Substitutions in a nanobody directed at a beta-lactamase hydrolase domain-containing protein

The target was a beta-lactamase hydrolase domain-containing protein from Stutzerimonas nitrititolerans.

Target sequence: MDIPIVRHDDAFATTGQLCLHDLDRVVAAGFRSILCNRPDGEGGAEQPGSEALSVRAEQLGLAFAYLPIPSVDVGEDEVRAFARVLELLPKPVLAFCRTGRRSSRLHERYLADFTSYAAPRVQESAC

Starting nanobody binder, numbered sequentially along the chain: QVQLVESGGGLVQAGGSLRLSCAASGNIRSLVVMGWYRQTPGSQRELVATIPRYRGGEAGNTNYVDSVKGRFTISGDNAKNTVYLQMSSLKPEDTAVYYCNLENVGGGSGYSDDYWGQGTQVTVSS

In silico complex, binder last:
Amino acid sequence: MDIPIVRHDDAFATTGQLCLHDLDRVVAAGFRSILCNRPDGEGGAEQPGSEALSVRAEQLGLAFAYLPIPSVDVGEDEVRAFARVLELLPKPVLAFCRTGRRSSRLHERYLADFTSYAAPRVQESAC
Amino acid sequence: QVQLVESGGGLVQAGGSLRLSCAASGNIRSLVVMGWYRQTPGSQRELVATIPRYRGGEAGNTNYVDSVKGRFTISGDNAKNTVYLQMSSLKPEDTAVYYCNLENVGGGSGYSDDYWGQGTQVTVSS
Repeated sequence: MDIPIVRHDDAFATTGQLCLHDLDRVVAAGFRSILCNRPDGEGGAEQPGSEALSVRAEQLGLAFAYLPIPSVDVGEDEVRAFARVLELLPKPVLAFCRTGRRSSRLHERYLADFTSYAAPRVQESAC
Repeated sequence: QVQLVESGGGLVQAGGSLRLSCAASGNIRSLVVMGWYRQTPGSQRELVATIPRYRGGEAGNTNYVDSVKGRFTISGDNAKNTVYLQMSSLKPEDTAVYYCNLENVGGGSGYSDDYWGQGTQVTVSS
């Protein structure tokens, strides 16, 4: 079984580490862009490098961006950078890190920080 | 660092055409926004056109200031990290110094850096 893809909305999905051979399937699934959130070297020699993935994405007509996020404890600057990258990339975007958790956290923070639809919690509800 | 080299400016009569080029070199990320701005003495730089550029994908949505829509076209050559501004139906009010800009988007220790060329003069005589 292949690594599952979690779709967050029509524009954005997350997954675990992609290998070069996975990119054909990313195209077949209808994604237009890949966002690499896993820092190069994190998984040692067996981790595909972001540059090698970028070259393969180019061959397949996929857009590619590298925005390394070292932990799930994402900062404001990282969320702002993510927002800029997401604005620019053709949709839908498939983002990945080792397991998808960091990419999902970035998107969660983006929705909370950069959209008008974020609802205040508790302030609206007295019960 | 990133270096930008503009070319193609000059003197042209109203109604004429020019093609500006901007070649980028150095530490260029896989996702950038390149564009052209212009400036007359005593004024702020004005956006003219932008184009997102990424390795291996379709060009992103171009943007133009309203005053140049239908007359100017921005395009890119991904293999050469080069963008062009095709300027047609030139008017005297297009006279300015034109600057190339590159924004490196994303990356390791920073989220973006802006780089500017030295500028190229475009003069449109009536």

Every structure and every effect on binding described here was predicted by computation rather than measured.

The first mutant, R55Q+G57L, altered the binder's CDR2. Arg55 had formed a salt bridge with target Glu51, hydrogen-bonded to Ser54 and packed against Glu58, while binder Gly57 had grazed target Gly61, Leu62 and Ala63. When we introduced the pair, we saw looser predicted binding. Gln55 only brushed target Glu58, and Leu57 found no stable partner. Losing a positive charge beside an acidic helix was a plausible cause, although the two substitutions were not separated here.

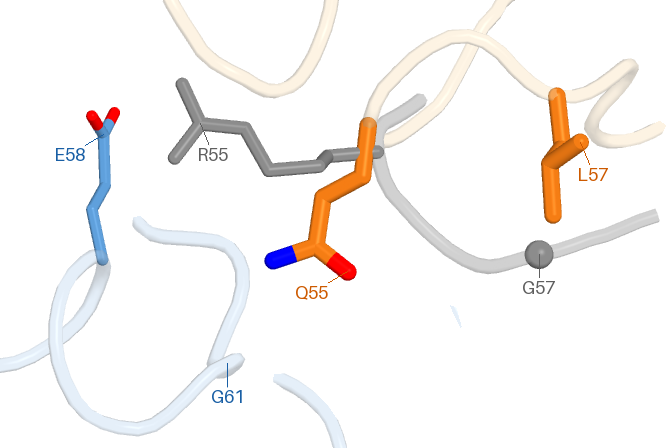
R55Q+G57L near target Glu58 and Gly61, with the old binder laid onto the new pose, old side chains in gray, new ones in orange and target residues in blue. In every panel, a dashed line is a polar contact in that particular model; the text goes by what most predictions agree on, which may be fewer bonds.

V33P+Y111L replaced binder Val33 in CDR1, which lay against target Leu88, and binder Tyr111 in CDR3, which hydrogen-bonded to target Asp77 and packed on it and Ala81. Once the binder took on both, the result was a large predicted loss of binding. No reliable pose emerged. Proline may have distorted the backbone, and leucine lacks the tyrosine hydroxyl, but neither could be singled out.

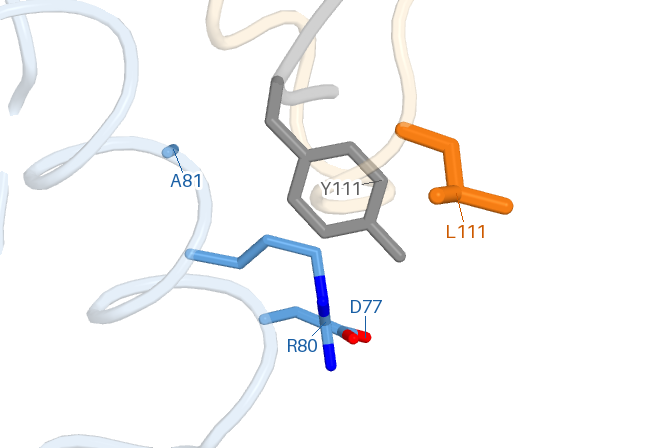
Y111L laid onto the earlier pose, beside target Asp77, Arg80 and Ala81.

G57L was next made alone, at the binder glycine that skimmed target Gly61, Leu62 and Ala63. With this substitution applied, predicted binding went down sharply. The mutant could not be placed with confidence, so contacts offered no explanation, and the starting design remained the running best.

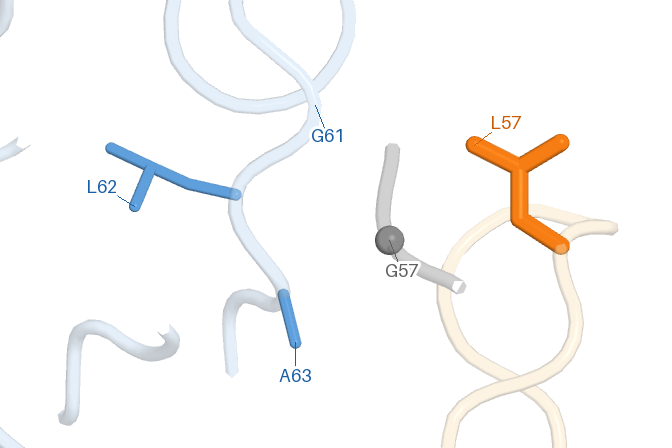
G57L laid onto the earlier pose, beside target Gly61, Leu62 and Ala63.

P52V changed a binder proline in CDR2 that rested on target Leu88. On introducing it, we saw tighter predicted binding. Val52 rested on the same leucine, so no new partner explained the gain. Valine may have fitted this hydrophobic spot better, or freed the backbone from the constraint of the proline ring. This mutant became the running best.

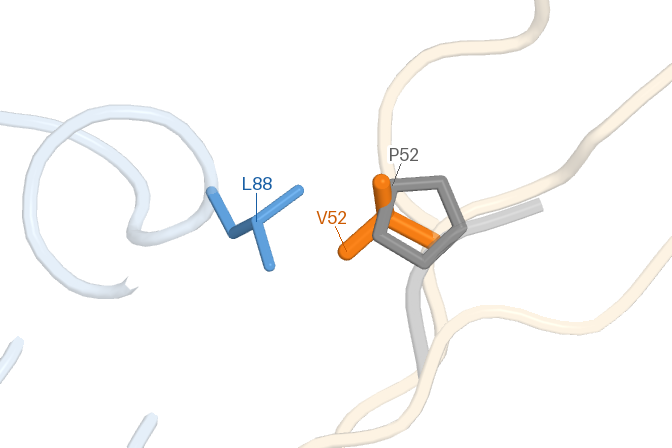
P52V beside target Leu88.

S30A+L31F altered neighbors in the binder's CDR1. Ser30 had hydrogen-bonded to the backbone of target Phe64, and Leu31 had packed on target Leu88 and Leu89. When the binder took on the pair, the result was a large loss of predicted binding. Ala30, lacking a hydroxyl, merely grazed target Ser54 and Phe64, while Phe31 kept the leucine contacts and added target Ala65. The missing hydrogen bond or an ill-fitting ring could have been responsible.

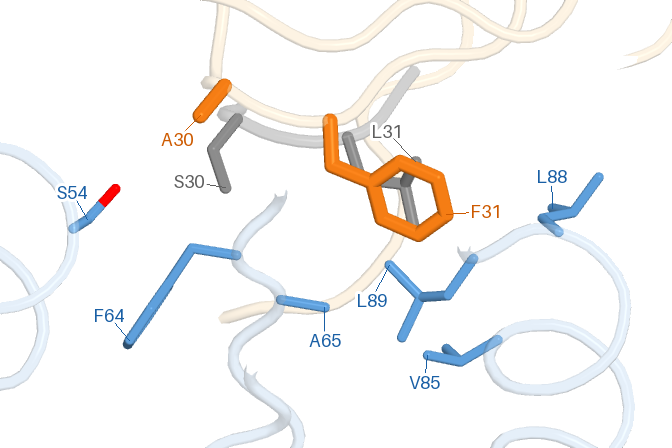
S30A+L31F among target Ser54, Phe64, Ala65, Val85, Leu88 and Leu89.

G56Q added a side chain where the binder's CDR2 had only light contact with target Glu58, Gly61 and Leu62. When it was applied, predicted binding stayed about flat. Gln56 packed on target Glu58, but leaning on a charged, probably exposed side chain seemed to offer little. The substitution was not kept.

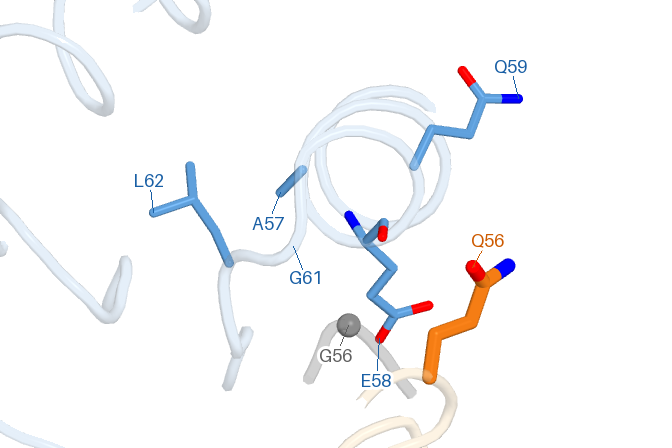
G56Q near target Glu58, Gln59, Gly61 and Leu62.

V32Y+G107S paired binder Val32, which had no lasting contact with the target, with Gly107 in CDR3, whose backbone hydrogen-bonded to that of target Tyr66. With both introduced, we saw essentially steady predicted binding. Tyr32 also lacked a partner, Ser107 only brushed target Tyr66 and Leu67, and binder Leu31 gained packing on target Val85. The backbone bond was apparently dispensable or its loss was offset. The running best still carried P52V alone.

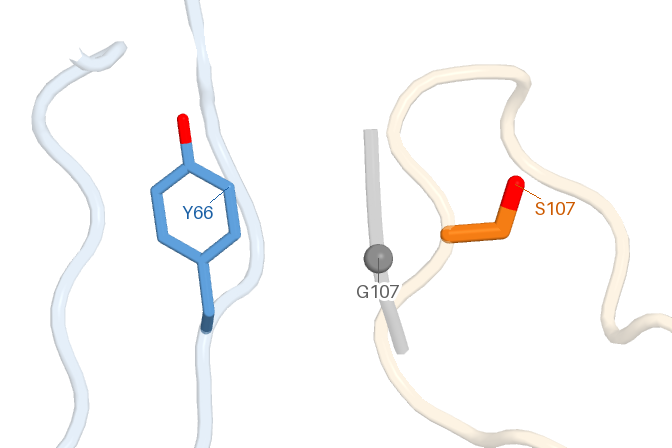
G107S beside target Tyr66.

V52Y+G56N replaced binder Val52, which sat on target Leu88, and binder Gly56, which lightly touched target Glu58, Gly61 and Leu62. The binder that took on these substitutions suffered a large predicted loss of binding and had no dependable pose. Since position 56 had accepted glutamine, suspicion fell on the bulky tyrosine at a site previously filled by compact proline or valine, though asparagine was not cleared.

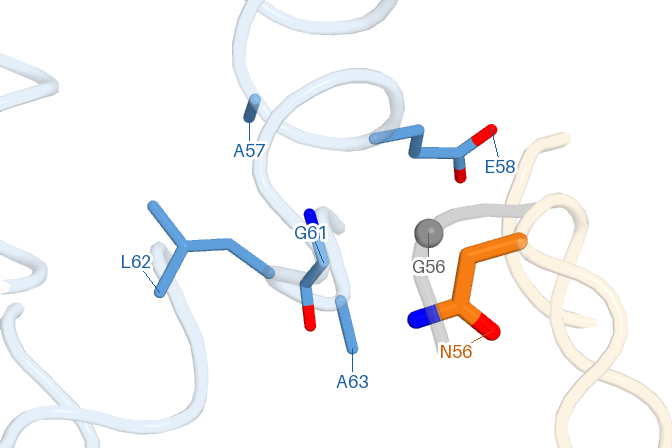
G56N near target Ala57, Glu58, Gly61, Leu62 and Ala63.

Y111L was then made alone on the running best, in which binder Tyr111 packed on target Leu67, Glu78 and Ala81. Once it was applied, predicted binding stayed roughly level. Leu111 held no stable contact, while binder Leu31 picked up target Val85. The tyrosine thus appeared nonessential, which pointed toward V33P in the earlier pairing, although that mutant had a different parent. Tyr111 was retained.

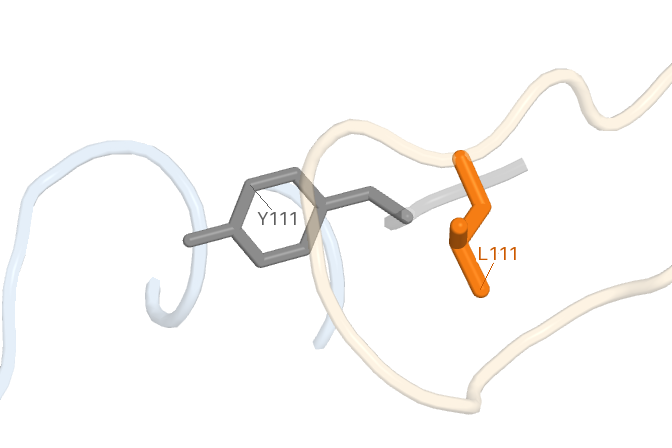
Y111L, with the old binder laid onto the new pose and no target residue near enough to be drawn.

L31Q+Y111R put polar side chains in place of binder Leu31, which lay on target Leu88 and Leu89, and binder Tyr111, which lay on target Leu67, Glu78 and Ala81. When we introduced them, we saw much looser predicted binding. No trustworthy pose was found. Position 111 had already tolerated one replacement, so an amide in the hydrophobic patch around position 31 was the likelier cause, though the arginine could have contributed.

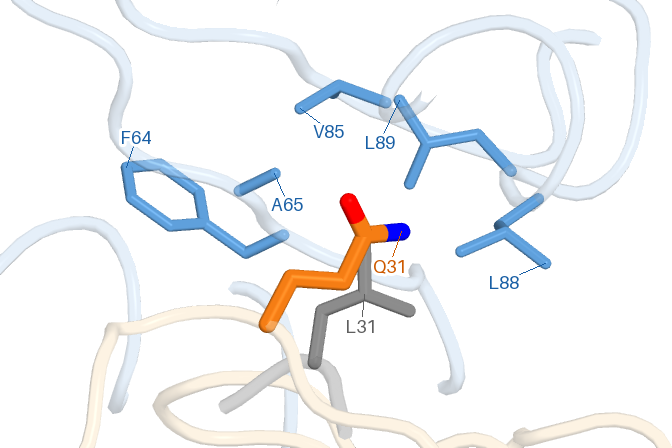
L31Q among target Phe64, Ala65, Val85, Leu88 and Leu89.

G57L+G107S combined two substitutions already seen in other settings. In the running best, binder Gly57 had no stable partner, and binder Gly107 made its backbone hydrogen bond to target Tyr66. When the binder took on both, the result was an improvement in predicted binding. Leu57 now packed along target Gly61, Leu62 and Ala63, while Ser107 just grazed target Tyr66. The leucine plausibly supplied useful nonpolar surface against that stretch. Given its poor showing in the starting design, it may have needed Val52, Ser107 or both. The pair joined P52V in the running best.

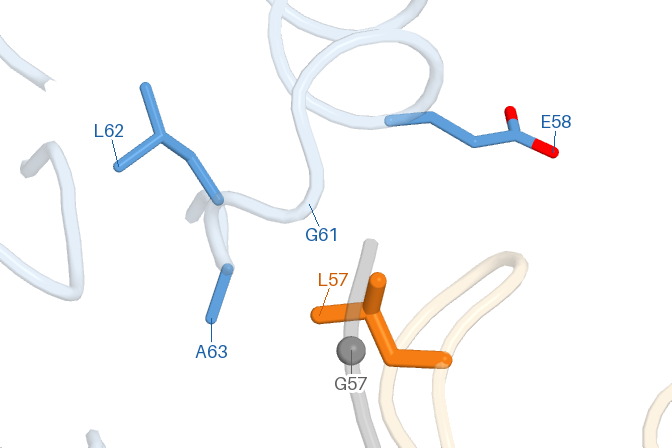
G57L near target Glu58, Gly61, Leu62 and Ala63.

R55N+L57I changed binder Arg55, still engaged with target Glu51, Ser54 and Glu58, and binder Leu57, lying along target Gly61 to Ala63. With the pair applied, predicted binding went down steeply. Asn55 packed on target Glu58 and hydrogen-bonded to the Leu62 backbone, but the salt bridge was gone. Ile57 made no lasting contact, and binder Tyr111 lost its packing on target Leu67 and Glu78. Both the missing charge and isoleucine's branch close to the backbone may have mattered.

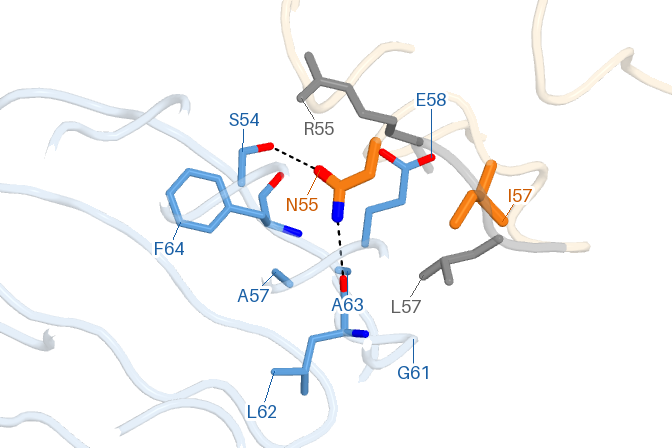
R55N+L57I near target Ser54, Glu58, Gly61, Leu62, Ala63 and Phe64.

L57A shortened the binder leucine that covered target Gly61, Leu62 and Ala63. On introducing it, we saw looser predicted binding. Ala57 reached only target Ala63. Elsewhere, binder Leu31 gained target Val85 and binder Tyr54 gained target Leu89, while binder Tyr111 lost target Leu67. This single substitution suggested that the reach of Leu57 was valuable in this background.

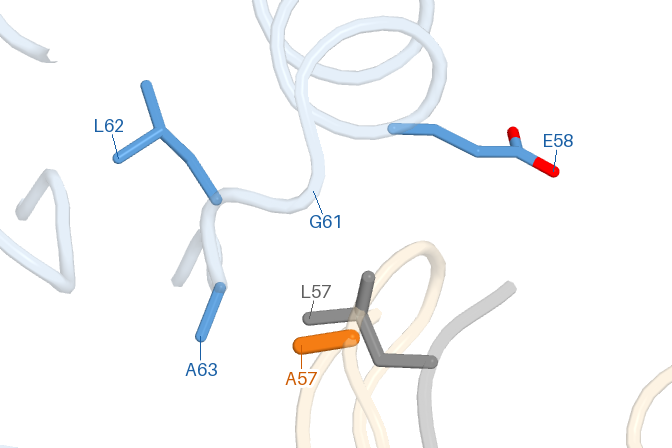
L57A near target Glu58, Gly61, Leu62 and Ala63.

G56L+G106W enlarged two binder glycines, Gly56 at the fringe of target Glu58 and Gly106 at the fringe of target Tyr66, Leu67 and Pro68. When the binder took them on, the result was a large predicted loss of binding. Leu56 packed on target Val55 and Glu58, its backbone hydrogen-bonding to the latter, and Trp106 packed on target Leu67. However, binder Arg55 lost its packing on target Glu58, and binder Tyr111 lost Leu67. The newcomers may have displaced established contacts or strained loops that relied on glycine's flexibility.

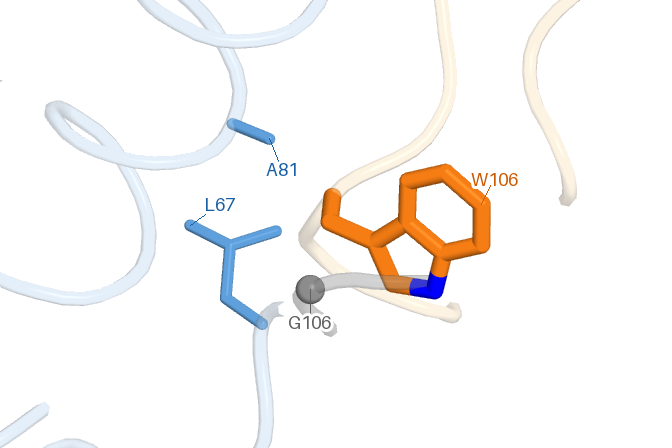
G106W beside target Leu67 and Ala81, with the old binder laid onto the new pose.

V32Y+V105I changed binder Val32, still without a stable partner, and binder Val105 in CDR3, which packed on target Val85 and Leu88. When the pair was applied, predicted binding went up. Tyr32 made no lasting contact, Ile105 packed on target Leu88 alone, and binder Arg55 exchanged its packing on target Glu58 for a salt bridge. That bridge or a closer fit against Leu88 might account for the gain, but neither substitution could be credited alone. Both were carried into the running best.

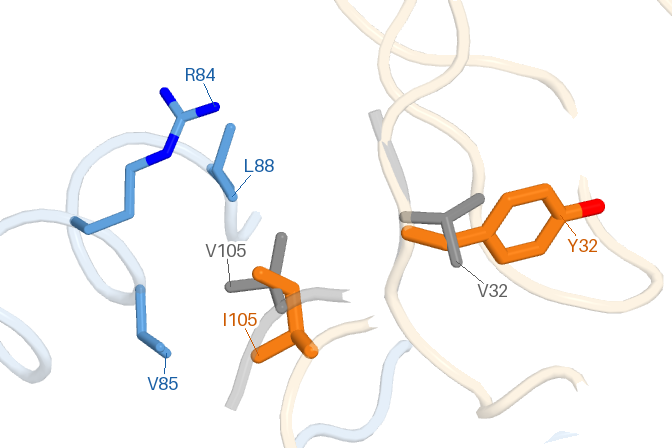
V32Y+V105I, with target Arg84, Val85 and Leu88.

L31I+I105V altered binder Leu31, which packed on target Ala65, Leu88 and Leu89, and reversed the change at binder position 105, where isoleucine met target Leu88. With these introduced, we saw far looser predicted binding. Ile31 kept the same partners and Val105 regained target Val85, so the contacts did not explain the drop. Since valine had served in earlier designs, a need for leucine's particular shape at position 31 was a reasonable but unproven inference.

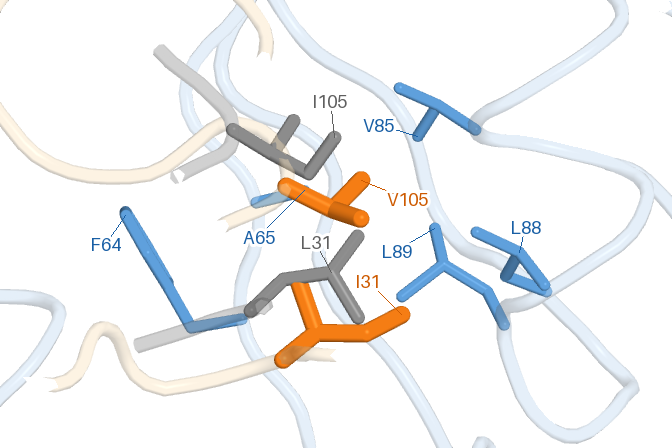
L31I+I105V among target Phe64, Ala65, Val85, Leu88 and Leu89.

L57F placed an aromatic ring where binder Leu57 lay along target Gly61, Leu62 and Ala63. When the binder took it on, the result was a loss of predicted binding. Phe57 touched the same residues, so any penalty probably arose from how the flat, larger ring fitted there. Leucine was retained.

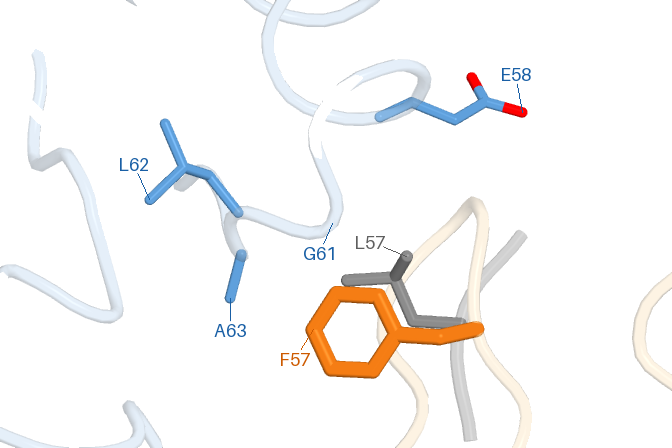
L57F near target Glu58, Gly61, Leu62 and Ala63.

The best design overall was therefore V32Y+P52V+G57L+V105I+G107S, which had a confidently modelled interface and was predicted to bind far better than the starting nanobody.

Final sequence: QVQLVESGGGLVQAGGSLRLSCAASGNIRSLYVMGWYRQTPGSQRELVATIVRYRGLEAGNTNYVDSVKGRFTISGDNAKNTVYLQMSSLKPEDTAVYYCNLENIGSGSGYSDDYWGQGTQVTVSS

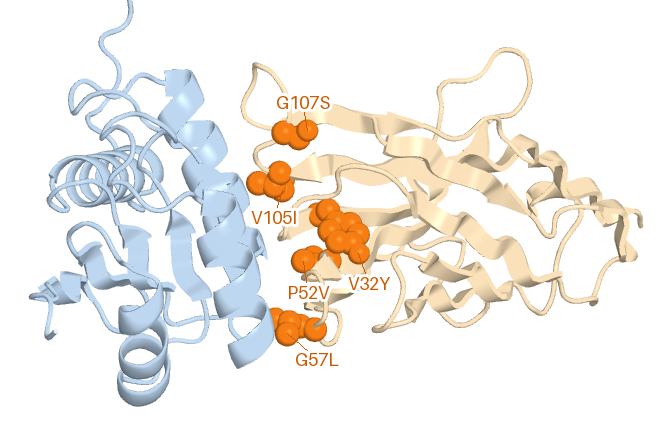
The whole final complex, with the target in pale blue, the binder in pale orange and the side chains that differ from the start as orange spheres.

The predictions favored a binder that surrounded target Leu88 with modestly sized aliphatic side chains, supplied by Leu31, Val33, Val52 and Ile105. Polar contacts flanked this patch. Binder Arg55 formed salt bridges with target Glu51 and Glu58, and binder Ser30 hydrogen-bonded to the backbone of target Phe64. The final model also paired binder Arg29 with target Glu51 and binder Glu103 with target Arg84, and laid binder Tyr54 on target Ala63 and Pro90, though these positions were never varied. Against target Gly61 to Ala63, leucine at binder position 57 was preferred to alanine or phenylalanine, but was helpful only in a design that also had Val52 and Ser107. Binder Tyr111 touched the target without appearing essential.

The predictions disfavored mutants that removed the charge at binder position 55 or the hydroxyl at 30, replaced Leu31, put proline at 33 or tyrosine at 52, or added bulk at both 56 and 106. Each of these warnings came from paired substitutions and was correspondingly tentative. Overall, the models favored well-fitted nonpolar side chains on the target's leucine patch and a positive charge at its acidic helix over simply adding more contacts.